Side-chain replacements in a minibinder against a bS18 acetyltransferase

The target was the [ribosomal protein bS18]-alanine N-acetyltransferase from unclassified Porticoccaceae: MKYSKSISSIRPMIIADIESVFGIEKVNSPSAWSLKQFSESLQCINVLTVNDAVIGFVSVLEAAGQAELQNISIHPDFHGLGYGELLLRDAIETLSSDTKQLYLEVRVSNFSAIRLYKKLGFKDVGNRKDYYATEFGREDAILMSLGVIS

The starting design was a 92-residue minibinder: SPSRLRVREVDEIEEAWELFKEFVGEIVPDEEEADRLLAELGNDAEAFADRVARDVSENGDAYYSVVRGGNYAVFRARPEGGRLRYDIELDV

Folding the sequences together gives this model.
Amino acid sequence: MKYSKSISSIRPMIIADIESVFGIEKVNSPSAWSLKQFSESLQCINVLTVNDAVIGFVSVLEAAGQAELQNISIHPDFHGLGYGELLLRDAIETLSSDTKQLYLEVRVSNFSAIRLYKKLGFKDVGNRKDYYATEFGREDAILMSLGVIS
Amino acid sequence: SPSRLRVREVDEIEEAWELFKEFVGEIVPDEEEADRLLAELGNDAEAFADRVARDVSENGDAYYSVVRGGNYAVFRARPEGGRLRYDIELDV
């Protein structure tokens, strides 16, 4: 059965998900999080599943009326199908009622992510020069913010 | 521009199930395929309600979606004020 023809679900990450989440992170990120970072961040992470297979994850840290989208990633075989938007919308909807702002940092070269963030109402609020490592040097991060009213 | 997102909030699981089936049918026009997808969640409202209750107990909420060609239908259940609230979304 093809994944596009199955129900998808979002749930908190559990220990059993670590290898799948790490695999997705490694194929998508030049500076992937470690297995230890994932194990220490379980309470911040939700996973997206299709046929019980983890195909994406999102990590959000909430503190003091603010939230940070720390990481969001979809398995490459599932890019362009709407799953990233679905997962991000759920992360926003799941924020505590006390949260006023959701921040993120994104590579200037990650055009598809930036497009998604703007579609969902994120605004550019800053730039950090040479923030991210690349294969041949460094690149800037765009800092974006979404006002959350709940 | 505004999203074509439709959201229905309801207090009863049976109504939520019927709305979710309706929204899935809007993005999966093949009735047999839509029925097969929905059967993954339960064969009737009672089976679906049992699954939702289990997922809320284990995960704090329940979330199910069907995605087709950039369109999606979503069911969400979460605790609110000592009871479950259901949100049914369609984005086409």

The site combined the target's N-terminal loop and strand, S4 to P12, with a helical face carrying Y83, E85, L86, R89, D90 and E93. The binder's second helix lay against the loop, its second strand paired with the target strand through binder S65 and target S8, and its third and fourth strands faced the helix. All structures and outcomes here were computed, and none was checked by experiment.

The first candidate carried R76T in the binder's third strand, where arginine had formed a salt bridge with target D90. It was inferior to the start by the score, and its placement on the target was uncertain. A short, neutral threonine probably could not replace that charge pair.

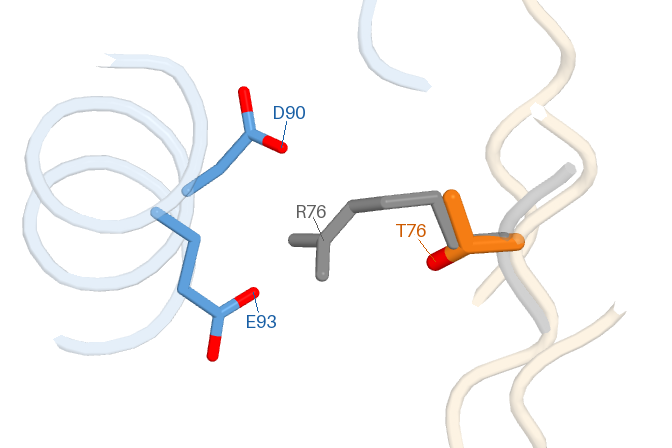
R76T near target D90 and E93, with the old side chain gray, the new one orange and target residues blue. Dashes in these pictures mark polar contacts in a single prediction; the text follows the consensus of the predictions, so the two can differ.

Y63A replaced a second-strand tyrosine that had rested against target S9, I10 and D90. By the score, this candidate was far inferior. No reliable complex emerged, plausibly because alanine was too small to span the target's strand and helix.

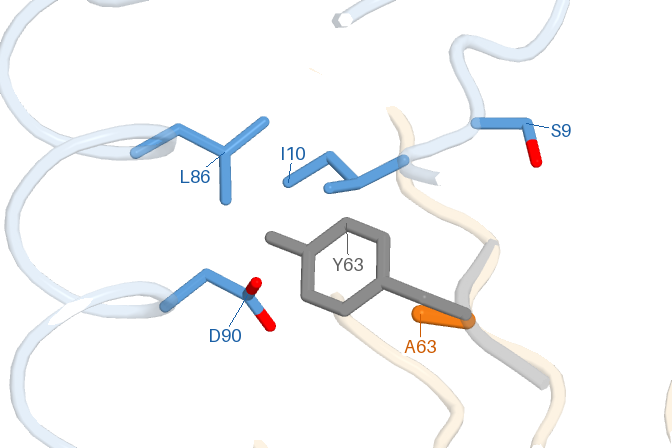
Y63A with target S9, I10, L86 and D90.

Next, E40R was paired with Y64F. Binder E40, in the second helix, had touched target S6 and I7 and hydrogen-bonded to the I7 backbone, while Y64, in the second strand, had only grazed target I7, S8 and S9. The pair proved inferior by the score and gave no dependable binding geometry. Losing the glutamate's hydrogen bond may have mattered, but neither replacement was tested alone.

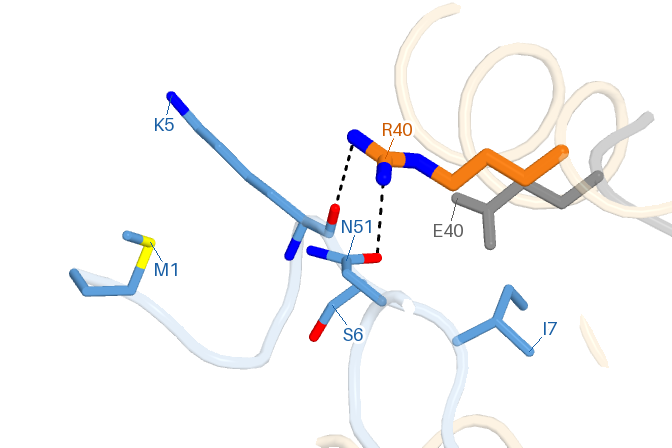
E40R beside target K5, S6 and I7.

Another candidate combined L37E, at a second-helix leucine lying against target K5 and S6, with Y63R, at the tyrosine spanning strand and helix. It came out about level, so the start remained the running best. Binder E37 kept the leucine's contacts, and R63 lay against target I10 and D90, forming a salt bridge with D90 and hydrogen bonds to T94 and the I10 backbone. Binder E40, however, lost hold of target I7. Unlike alanine, arginine seemed long enough to fill the tyrosine's role.

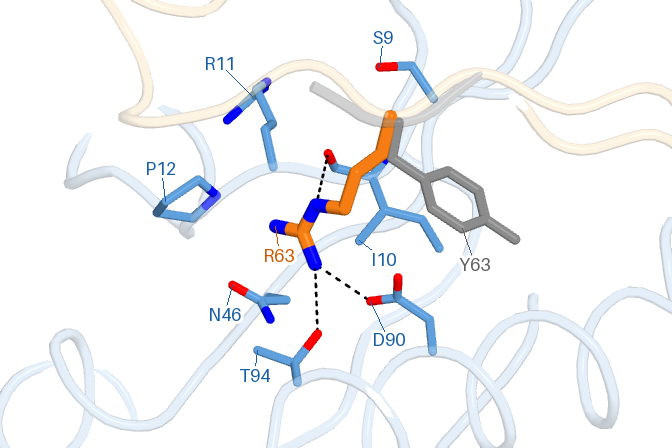
Y63R among target S9, I10, D90 and T94.

R68N changed a second-strand arginine that had just brushed target S4 and K5. This candidate was superior by the score and became the running best. The asparagine made only glancing contact with target Y3 and S4, so the contacts explained little, though removing a positive charge near target K5 may have helped.

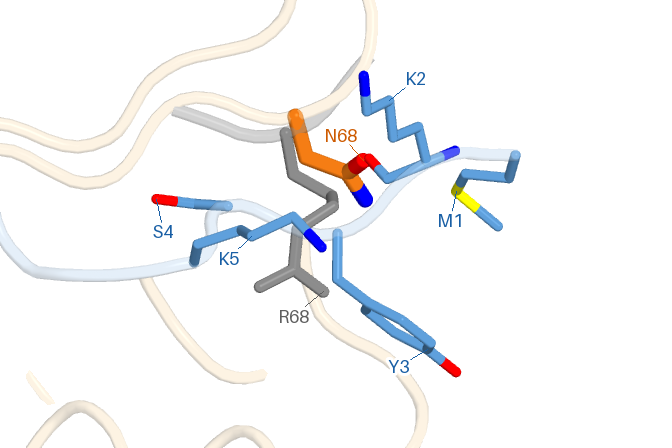
R68N near target Y3, S4 and K5.

On that background, N59K replaced a third-helix asparagine that had sat against target R11 and P12. The score placed it far below the running best, and it could not be positioned with confidence. A longer, positive side chain beside target R11 probably brought repulsion or crowding.

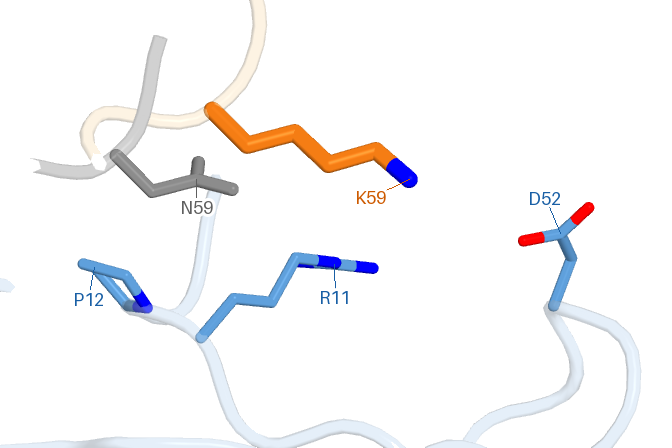
N59K with target R11, P12 and D52.

G70L altered a binder loop glycine with no lasting target contact. The result was inferior by the score. Leucine found no steady partner either, so the cost may have lain in the loop, since glycine allows backbone angles that leucine disfavors.

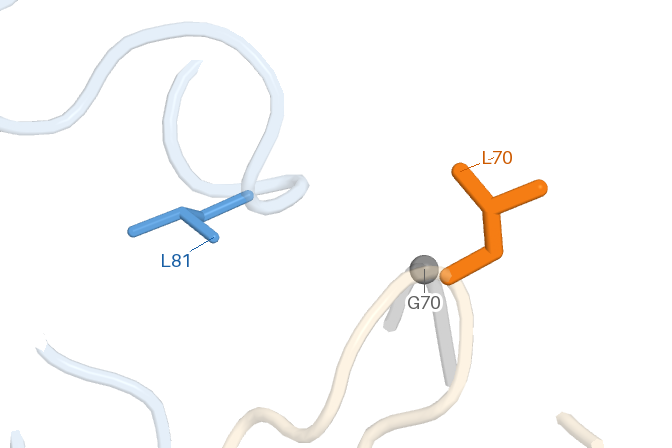
G70L and target L81.

E33M, L37N and Y64L came together. Binder E33, in the second helix, had lacked a consistent partner, L37 had leaned on target K5 and S6, and Y64 had skimmed target I7 to S9. This candidate was far inferior by the score, with no trustworthy placement. Weaker packing at position 37 was one possible cause, though the replacements could not be separated.

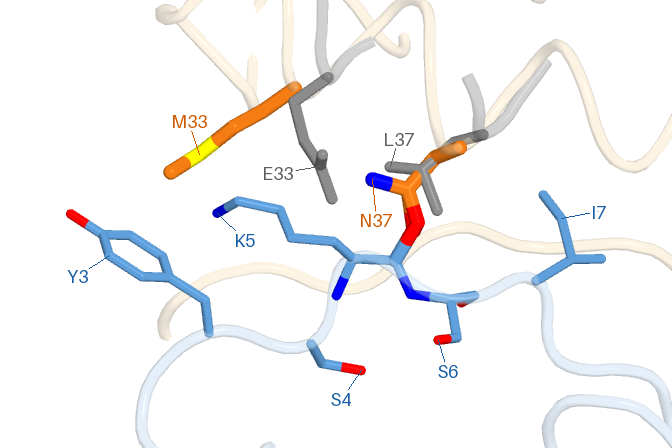
L37N and E33M along target Y3 to I7.

L37A shortened the same leucine beside target K5 and S6, while N68R restored arginine where asparagine had brushed target Y3 and S4. The combination scored as far inferior and left the complex unresolved. Undoing R68N presumably cost something, and the size of the drop suggested that the lost leucine packing did too.

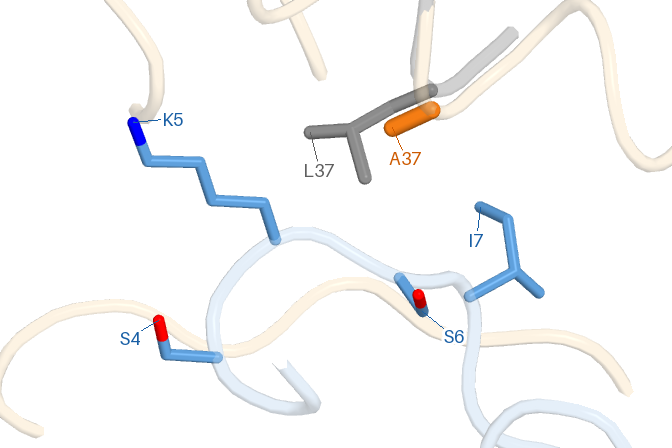
L37A beside target S4, K5, S6 and I7.

D87R and D91R reversed two charges on the binder's fourth strand. D87 had made no stable contact, while D91 had formed a salt bridge with target R89 but sat near the like-charged target E85. Superior by the score, this candidate became the running best, retaining R68N. Binder R87 just reached target E93, R91 lay against target R89 despite their shared charge, and S65 gained contact with target L86. A more positive strand may have suited the mostly acidic helical face, although the individual charge pairs did not clearly account for the gain.

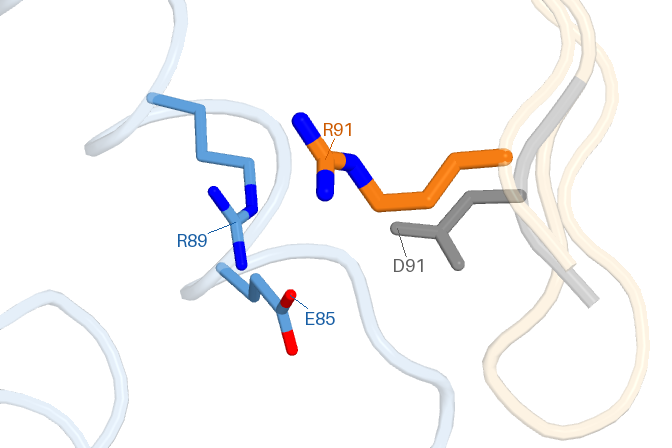
D91R with target E85 and R89.

L37W, L41W and N68A followed. In the running best, binder L37 had contacted target K5 and S6, its helix neighbor L41 had met target I7, and N68 had settled against target K5. The candidate was far inferior by the score, and no convincing arrangement was found. Two tryptophans may have been too bulky to fit against the target loop, though the alanine could also have contributed.

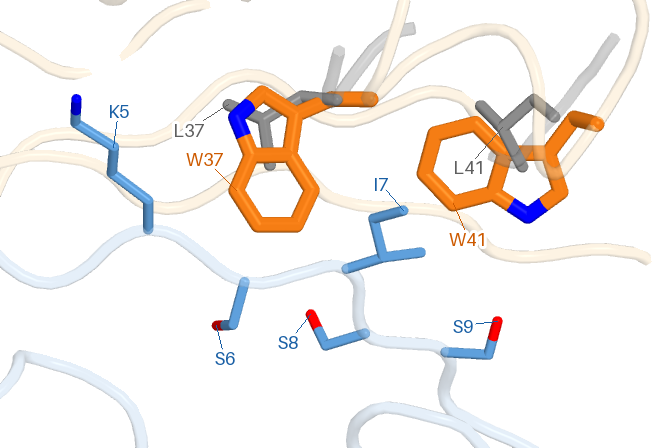
L37W and L41W along target K5 to S9.

A further candidate carried L41I, Y64F and Y72R. Binder L41 had packed against target I7, Y64 had lightly met target I7 to S9, and third-strand Y72 had covered target L86. By the score it was far inferior. Both I41 and F64 contacted target I7, while R72 formed a salt bridge with target E85 but came close to target R89. Trading hydrophobic cover of L86 for mixed charges was a plausible cause, but was not isolated.

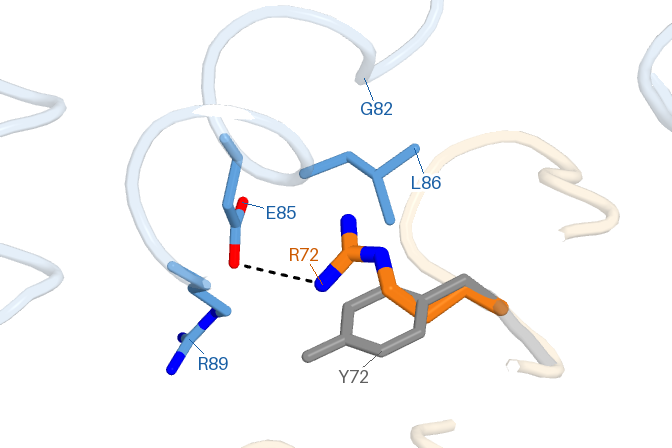
Y72R among target G82, E85, L86 and R89.

L41I was also tried with Y64R, again changing the two binder residues beside target I7. This pair was inferior by the score. Binder R64 and V66 now pressed against I7, but I41 scarcely reached it. The beta-branched isoleucine may have fitted the helix less well than leucine, or the arginine may have been responsible.

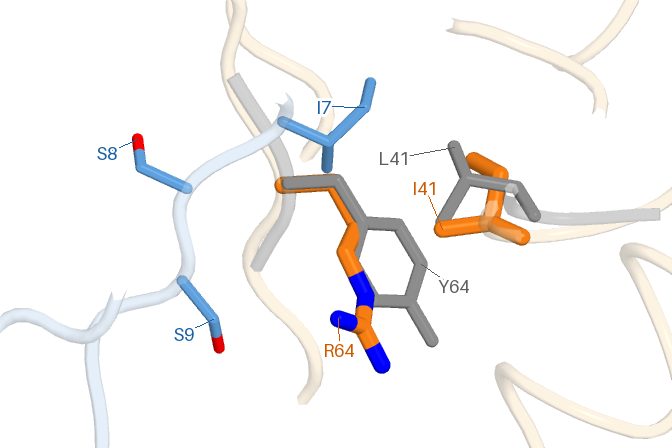
Y64R and L41I with target I7, S8 and S9.

L37I, V67Q and R91E were then combined. Binder L37 had touched target K5 and S6, second-strand V67 had nestled against target G82 and Y83, and R91 had lain along target R89. The score marked this candidate as far inferior. I37 added contact with target I7, E91 formed a salt bridge with target R89, and Q67 shifted to target L86 and a hydrogen bond with the L81 backbone. These gains possibly failed to repay the loss of compact, nonpolar packing against Y83.

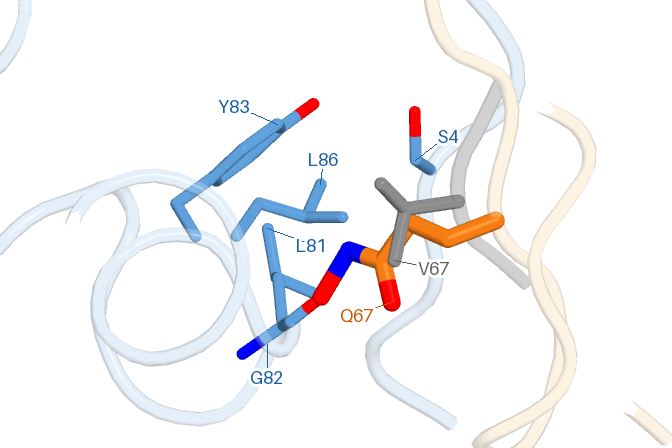
V67Q near target L81, G82, Y83 and L86.

E33N, D61R and Y64H made up another candidate. In the running best, binder E33 had formed a salt bridge with target K5, loop residue D61 had no regular partner, and Y64 had grazed target I7 to S9. It was far superior by the score and became the running best. N33 gave up the salt bridge, R61 formed a new one with target D90, and H64 packed against target I7 while hydrogen-bonding to S9. Both new interactions looked helpful, but no single replacement could be credited.

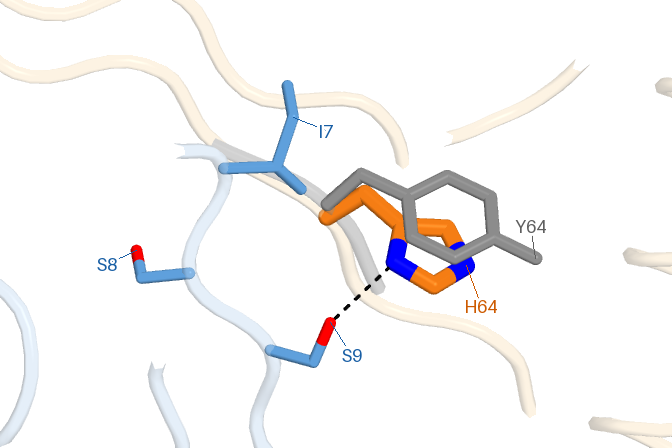
Y64H with target I7, S8 and S9.

That candidate was the best overall, far superior to the start by the score and with a confidently predicted interface. It carried E33N, D61R, Y64H, R68N, D87R and D91R: SPSRLRVREVDEIEEAWELFKEFVGEIVPDEENADRLLAELGNDAEAFADRVARDVSENGRAYHSVVNGGNYAVFRARPEGGRLRYRIELRV

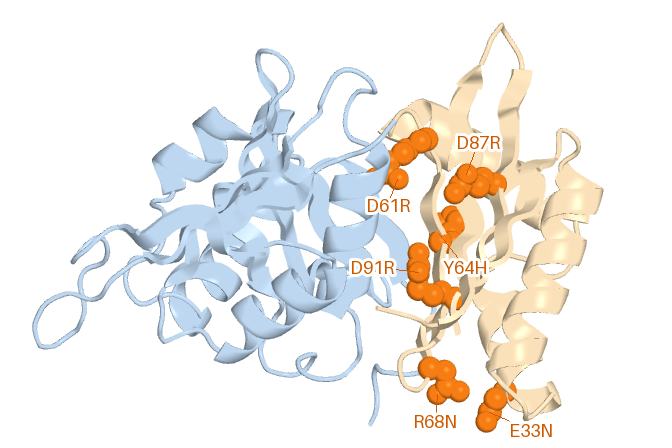
The whole final complex, with the target pale blue, the binder pale orange and side chains that differ from the start as orange spheres.

The predictions favored a binder that paired with target S8 through S65 and packed closely on either side. Along the target's loop and strand, that meant leucines at binder 37 and 41, a hydrogen-bonding glutamate at 40, histidine at 64 and neutral asparagines at 59 and 68. Position 63 suited a large side chain reaching both target I10 and D90, while binder V67 and Y72 covered the hydrophobic patch at target Y83 and L86. Arginines at binder 61, 76 and 87 complemented target D90 and E93, with a less clear role for the one at 91.

Single replacements argued against alanine at binder 63, threonine at 76, lysine at 59 and leucine at 70. Less directly, the combined replacements suggested avoiding very small or very bulky side chains against the target loop, and keeping the hydrophobic contacts at 67 and 72 even when a polar residue offered a new hydrogen bond or salt bridge.